# A helical minibinder against a DNA ligase 1-like protein

The starting design was a 92-residue minibinder with four helices, set against a DNA ligase 1-like protein from Boreoeutheria, possibly a single domain of it. All structures and binding effects described here were predicted by computation, not measured.

Target sequence: MDCDSAEVSVIPGIQKEEKAAVEKRSQQVLAALKKLNIEADELKKDYLDGVGDTLDLMVIGAYLGRGKRAGRYGGFLLACYDEDTEGLQAICKLGTGFSDEELEEQHQSLQALVLPAPRPYVQAGGAVAPDHWLDPTTVWEVKCADLSLSPIYPAARGLVDKEKGISLRFPRFVRVRKDKMPEEATTGAEVADLYWRQSQIQNQQYEDSDTDLEDFF

Starting binder sequence: MTEKEWKKALKNIAKSIVEAFESDDPEDSLAKVLKKNIAKFPYLKKTIIITTFAIGEMIDKQPPDFLIDMGQEQLEIAYLEAMEELKKRGLQ

The binder's first two helices lay against the target helix bearing Arg25, Val29 and Leu36. Its third helix ran through the middle of the site, meeting target Leu33, Leu43, Tyr47 and Phe170, while the fourth reached target Lys93, Arg169 and the terminal Phe217. Each mutant was made from and compared with the best design so far, called the template.

## The third and fourth helices

The first mutant had glutamine in place of binder Ile77, which only grazed target Ser148 and Arg169. The calculation rated it about the same, and the template stood. Gln77 formed a hydrogen bond to target Ser148, perhaps merely replacing one with water.

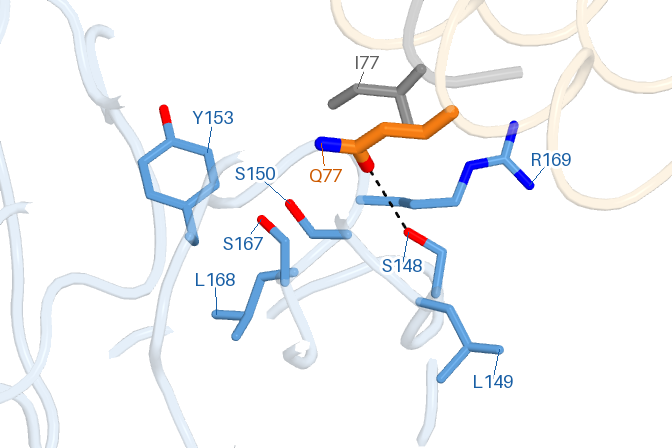
Glutamine (orange) in place of binder Ile77 (gray), with target residues including Ser148 and Arg169 in blue. Here and below, any dashes link polar atoms that lie close in one sampled model; some don't hold up in repeat predictions, and the text doesn't count them.

Next came tyrosine in place of binder Phe53, whose ring sat among target Val29, Leu30, Leu33, Ala40, Lys44 and Tyr47. This was a comparable predicted binder and was not kept. The new ring met target Ser26, Val29, Leu33 and Lys44, suggesting room for a hydroxyl but no reward for it.

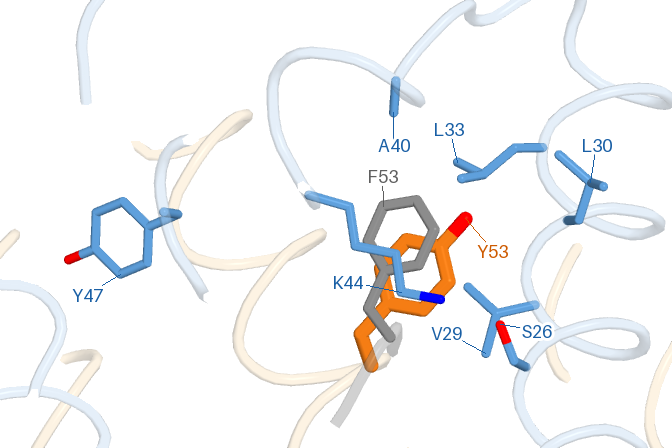
Tyrosine in place of binder Phe53, among target Ser26, Val29, Leu33 and Lys44.

Phenylalanine was then put in place of binder Ile50, which rested against target Leu43, Tyr47 and Phe170. The mutant outperformed the starting design in silico and became the template. Phe50 kept those neighbors and added target Asp46 and Ala145, so the larger ring probably filled this partly aromatic pocket more completely.

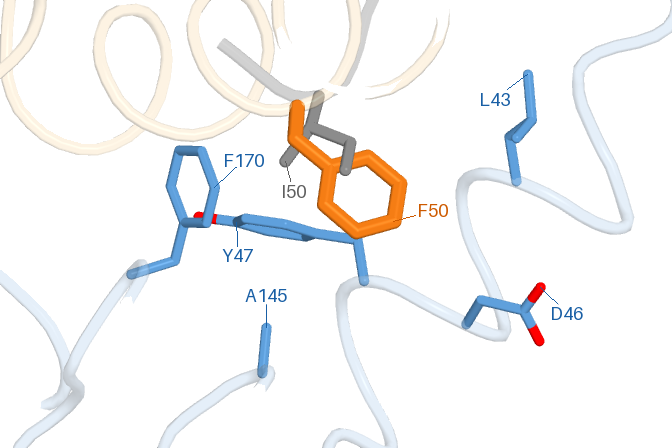
Phenylalanine in place of binder Ile50, with target Leu43, Asp46, Tyr47, Ala145 and Phe170.

## The central helix and its flanks

One mutant combined methionine in place of binder Leu30, valine in place of Glu57 and isoleucine in place of Leu86. Leu30 had touched target Gln28 and Val29, Glu57 had hydrogen-bonded to target Tyr47, and Leu86 had no consistent partner. By the model, the mutant was less likely to bind, and it was dropped. The new side chains met target Ala32, Val22 and Leu213, respectively. Losing the glutamate's hydrogen bond may have hurt, although the three effects were not separated.

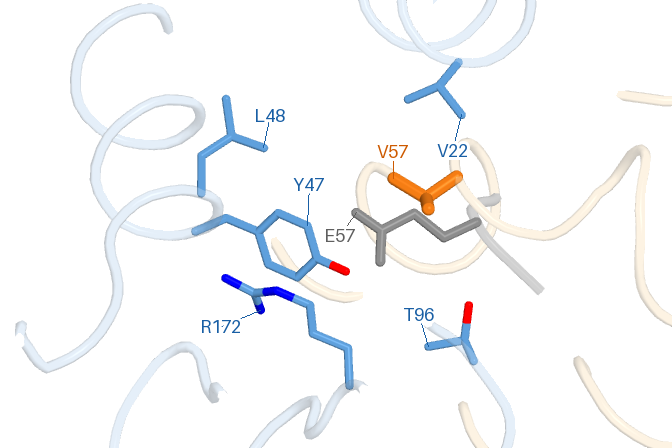
Valine in place of binder Glu57, near target Val22, Tyr47 and Arg172.

Another carried phenylalanine in place of binder Tyr43, isoleucine in place of Phe50 and arginine in place of Glu81. Tyr43 had made no lasting contact, Phe50 had occupied the pocket by target Tyr47 and Phe170, and Glu81 had hydrogen-bonded to target Ser148. The result was about level by the score, so the template kept Phe50. Ile50 fell short of target Asp46 and Ala145, and Phe43 brushed the target's tail. Arg81 paired with target Asp146 and touched Phe217, though close to the target's positive Arg169. The accompanying substitutions may have offset the loss of the ring.

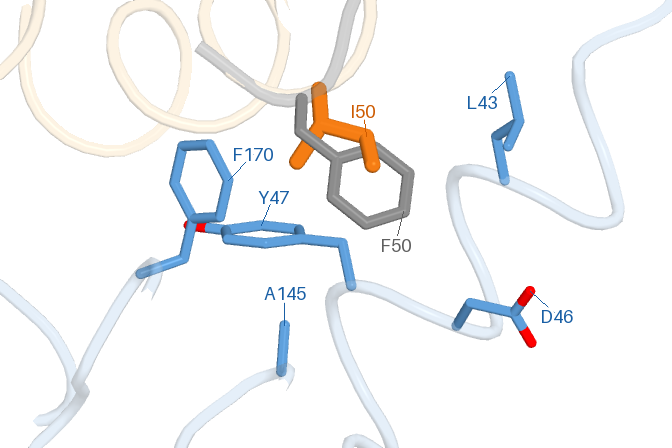
Isoleucine in place of binder Phe50, with target Leu43, Tyr47, Ala145 and Phe170.

Leucine in place of binder Glu57, the hydrogen-bond partner of target Tyr47, was tried alone. The calculation disfavored it, and the glutamate stayed. Leu57 still lay against the tyrosine but could not bond to its hydroxyl, implying that nonpolar contact was an inadequate substitute here.

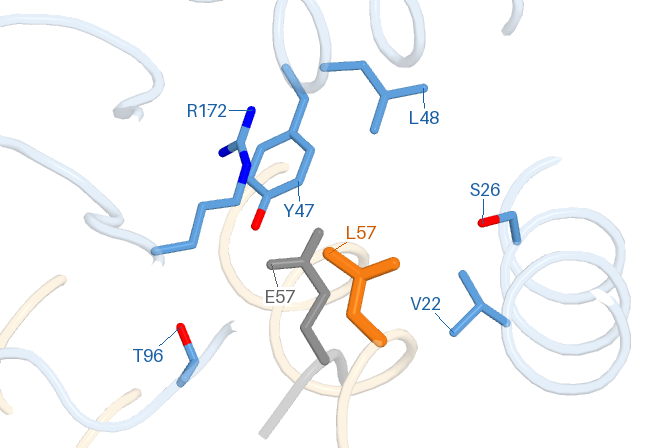
Leucine in place of binder Glu57, near target Tyr47, Thr96 and Arg172.

## Along the target helix bearing Arg25 and Lys35

The next substitution was leucine in place of binder Glu27, which lay against target Gln28 and Ala31. Predicted binding hardly moved, and the template was retained. Leu27 touched target Ala31 and Lys35; this peripheral position seemed to accept either a charged or a nonpolar side chain.

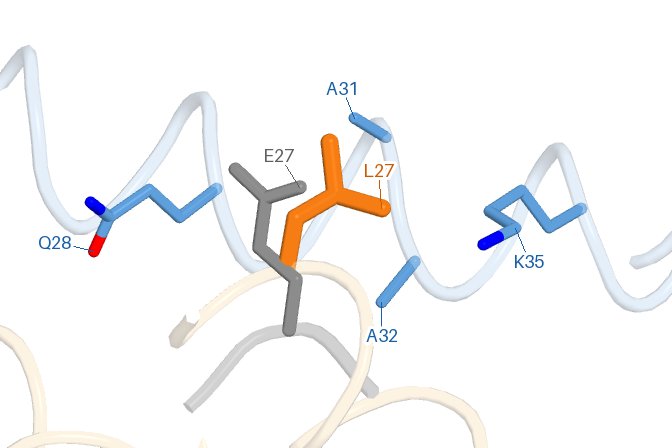
Leucine in place of binder Glu27, beside target Gln28, Ala31 and Lys35.

Methionine in place of binder Phe21 came with aspartate in place of Gly56 and glutamine in place of Met70. Phe21 had contacted target Arg25 and Val29, Gly56 had skimmed that arginine, and Met70 had lacked a regular partner. The mutant performed much like the template in silico and was set aside. Asp56 made a salt bridge to target Arg25 and a hydrogen bond to Ser26, and Gln70 bonded to the backbone of target Lys93. Met21, however, no longer reached target Val29, so gains and losses may have canceled.

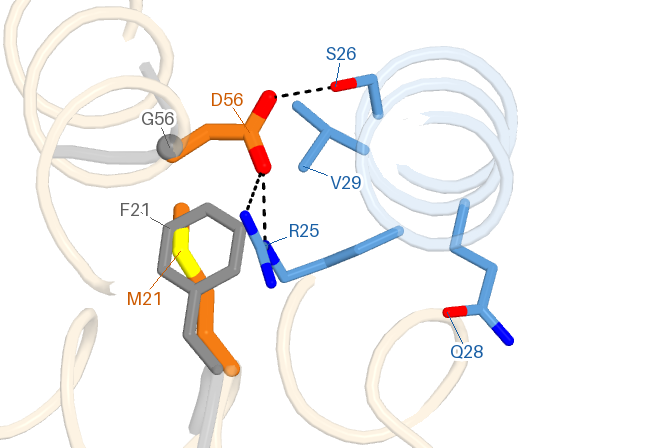
Aspartate in place of binder Gly56 and methionine in place of Phe21, with target Arg25, Ser26 and Val29.

A further mutant had tryptophan in place of binder Leu34, glutamate in place of Pro63 and leucine in place of Ile77. Leu34 had rested on target Leu33, while Pro63 and Ile77 had made glancing contacts around target Gly65 and Ser148, respectively. The model found it about equally likely to bind, leaving the template unchanged. Trp34 spread over target Val29, Ala32, Leu33 and Leu36, Glu63 met target Arg66, and Leu77 met target Ser150. Binder Leu30 and Ala31 gave up some contacts, so the bulky indole may simply have redistributed the packing.

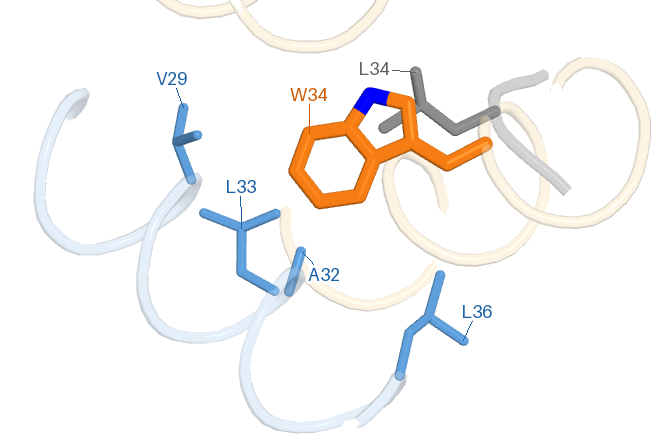
Tryptophan in place of binder Leu34, with target Val29, Ala32, Leu33 and Leu36.

## The target's tail, strands and loops

Arginine was placed in the binder in place of Tyr43, a loop residue without a stable target contact. It was neither favored nor disfavored by the calculation and was not adopted. Arg43 reached target Phe216, while binder Thr47 lost its hydrogen bond to target Arg169, possibly an even trade.

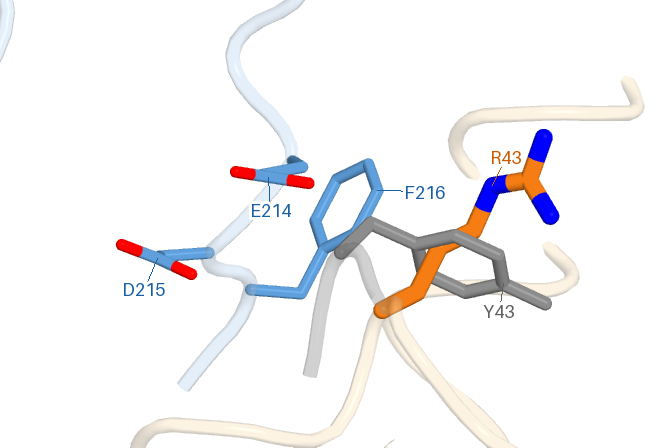
Arginine in place of binder Tyr43, near target Glu214, Asp215 and Phe216.

Valine in place of the same unengaged Tyr43 followed. Again the mutant was a similar predicted binder, and tyrosine remained. Val43 only brushed target Leu213, Glu214 and Phe217, consistent with a position that contributed little.

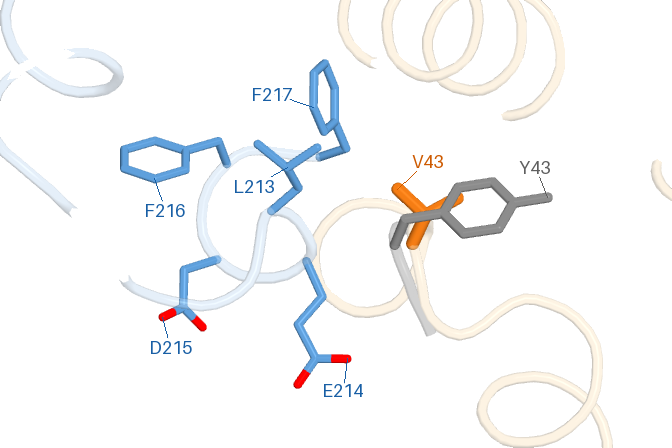
Valine in place of binder Tyr43, near target Leu213, Glu214 and Phe217.

The next mutant joined tyrosine in place of binder Lys35, aspartate in place of Glu73 and valine in place of Ala78. Lys35 had touched target Leu36, Glu73 had lain against target Ile152 and hydrogen-bonded to Tyr153, and Ala78 had grazed target Arg169. It proved inferior by the score and was discarded. Tyr35 still met target Leu36, and Val78 met target Arg169 and Phe217, while Asp73 exchanged the glutamate's contacts for a salt bridge to target Lys93. The shorter acid, or crowding by the valine, might explain the decline, but no substitution was isolated.

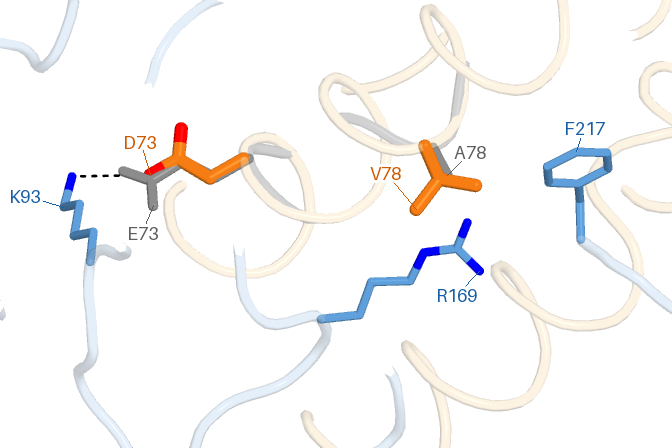
Aspartate in place of binder Glu73 and valine in place of Ala78, with target Lys93, Arg169 and Phe217 and the old binder overlaid on the new pose.

Arginine in place of binder Met58 altered a side chain that lay on target Gly95 and Thr96. This mutant underperformed in silico, so methionine was kept. Arg58 hydrogen-bonded to target Tyr47 and Thr96 but brought its positive charge near target Arg172. Repulsion, along with polar contacts lost elsewhere, probably outweighed the new bonds.

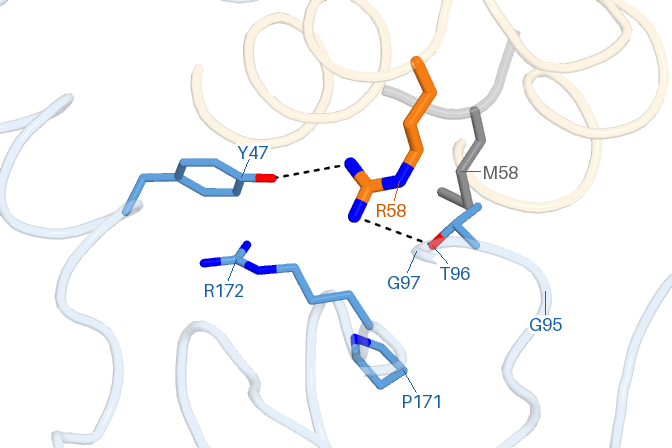
Arginine in place of binder Met58, with target Tyr47, Thr96 and Arg172.

Alanine was then tried in place of binder Glu81, which hydrogen-bonded to target Ser148. The calculation had no real preference, and the template stayed. Ala81 touched target Phe217, and binder Gln74 lost its hydrogen bond to target Arg169. Neither of the missing bonds appeared essential.

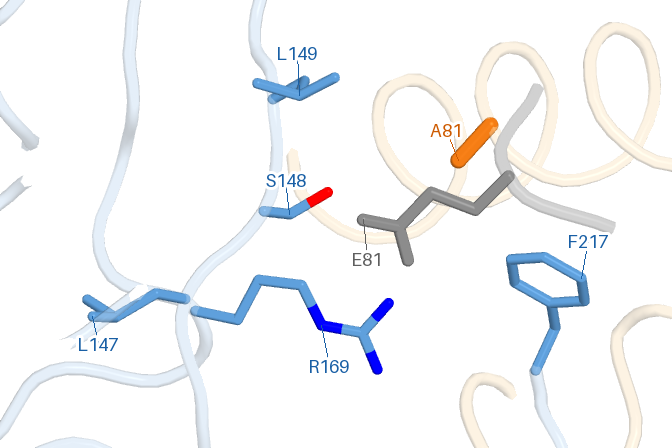
Alanine in place of binder Glu81, near target Ser148, Arg169 and Phe217.

Phenylalanine in place of binder Ile49 was combined with leucine in place of Gln62 and methionine in place of Ile77. Ile49 had sat against target Leu33, Ile38 and Leu43, Gln62 had bonded to the backbone of target Gly74 and Gly95, and Ile77 had scarcely reached target Ser148, Leu149 and Arg169. The mutant was a better predicted binder and became the template. Phe49 kept the same neighbors, while Leu62 touched target Gly74 and bonded through its backbone to target Arg66. Met77 extended across target Ser148, Leu149, Ser150, Ser167 and Arg169, and binder Glu57 gained a salt bridge to target Arg172. Fuller packing by the ring and the flexible methionine was a plausible cause, though the credit belonged to the set.

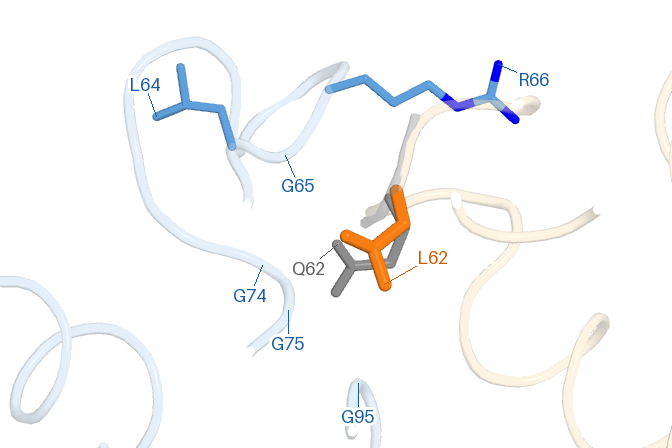
Leucine in place of binder Gln62, with target Arg66, Gly74 and Gly95.

That template received arginine in place of binder Lys46, valine in place of Thr52 and asparagine in place of Gln74. Lys46 had held target Phe217 by packing and a backbone hydrogen bond, Thr52 had touched target Val29, and Gln74 had bonded to the backbone of target Leu168 and Phe170. The mutant roughly tied by the score and was not carried forward. Arg46 formed a salt bridge with target Asp46 and lay along the tail, but without the backbone bond. Val52 stayed on target Val29, and the shorter Asn74 lost the bond to target Leu168. These changes may have balanced out.

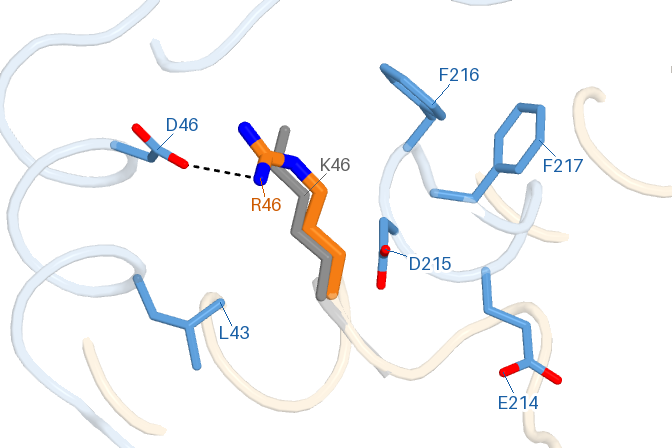
Arginine in place of binder Lys46, with target Asp46, Asp215, Phe216 and Phe217.

## The interface as a whole

The best design carried Phe49, Phe50, Leu62 and Met77. It was far superior to the starting design by the score, and its interface was predicted with confidence.

Final binder sequence: MTEKEWKKALKNIAKSIVEAFESDDPEDSLAKVLKKNIAKFPYLKKTIFFTTFAIGEMIDKLPPDFLIDMGQEQLEMAYLEAMEELKKRGLQ

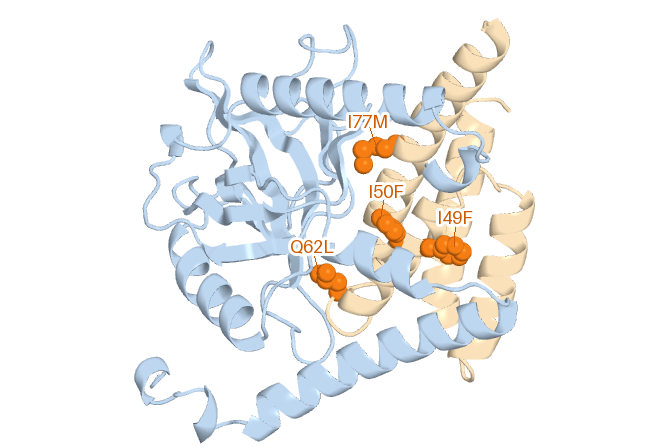
The final complex, with the target pale blue, the binder pale orange and side chains that differed from the start as orange spheres.

The predictions favored a hydrophobic face on the binder's third helix, with positions 49, 50 and 53 covering target Leu33, Leu43, Tyr47 and Phe170. Phenylalanine at 50 was the only substitution to help alone, although isoleucine was tolerated alongside other changes. Phe49, Leu62 and Met77 were favored as a group.

Beside that core, the calculations preferred glutamate at binder position 57, facing target Tyr47, Thr96 and Arg172, and uncharged methionine at 58. In the final model, binder Glu73 and Gln74 bonded to target Tyr153 and the backbone around Arg169, respectively, while the backbone of binder residues 45 to 47 held target Phe217.

The choices to avoid, by the model, were a nonpolar side chain at binder position 57, a positive charge at 58, and the combination of Tyr35, Asp73 and Val78. Substitutions at binder positions 27, 43 and 81 made little predicted difference, and added polar contacts at the edges did not by themselves give a better predicted binder.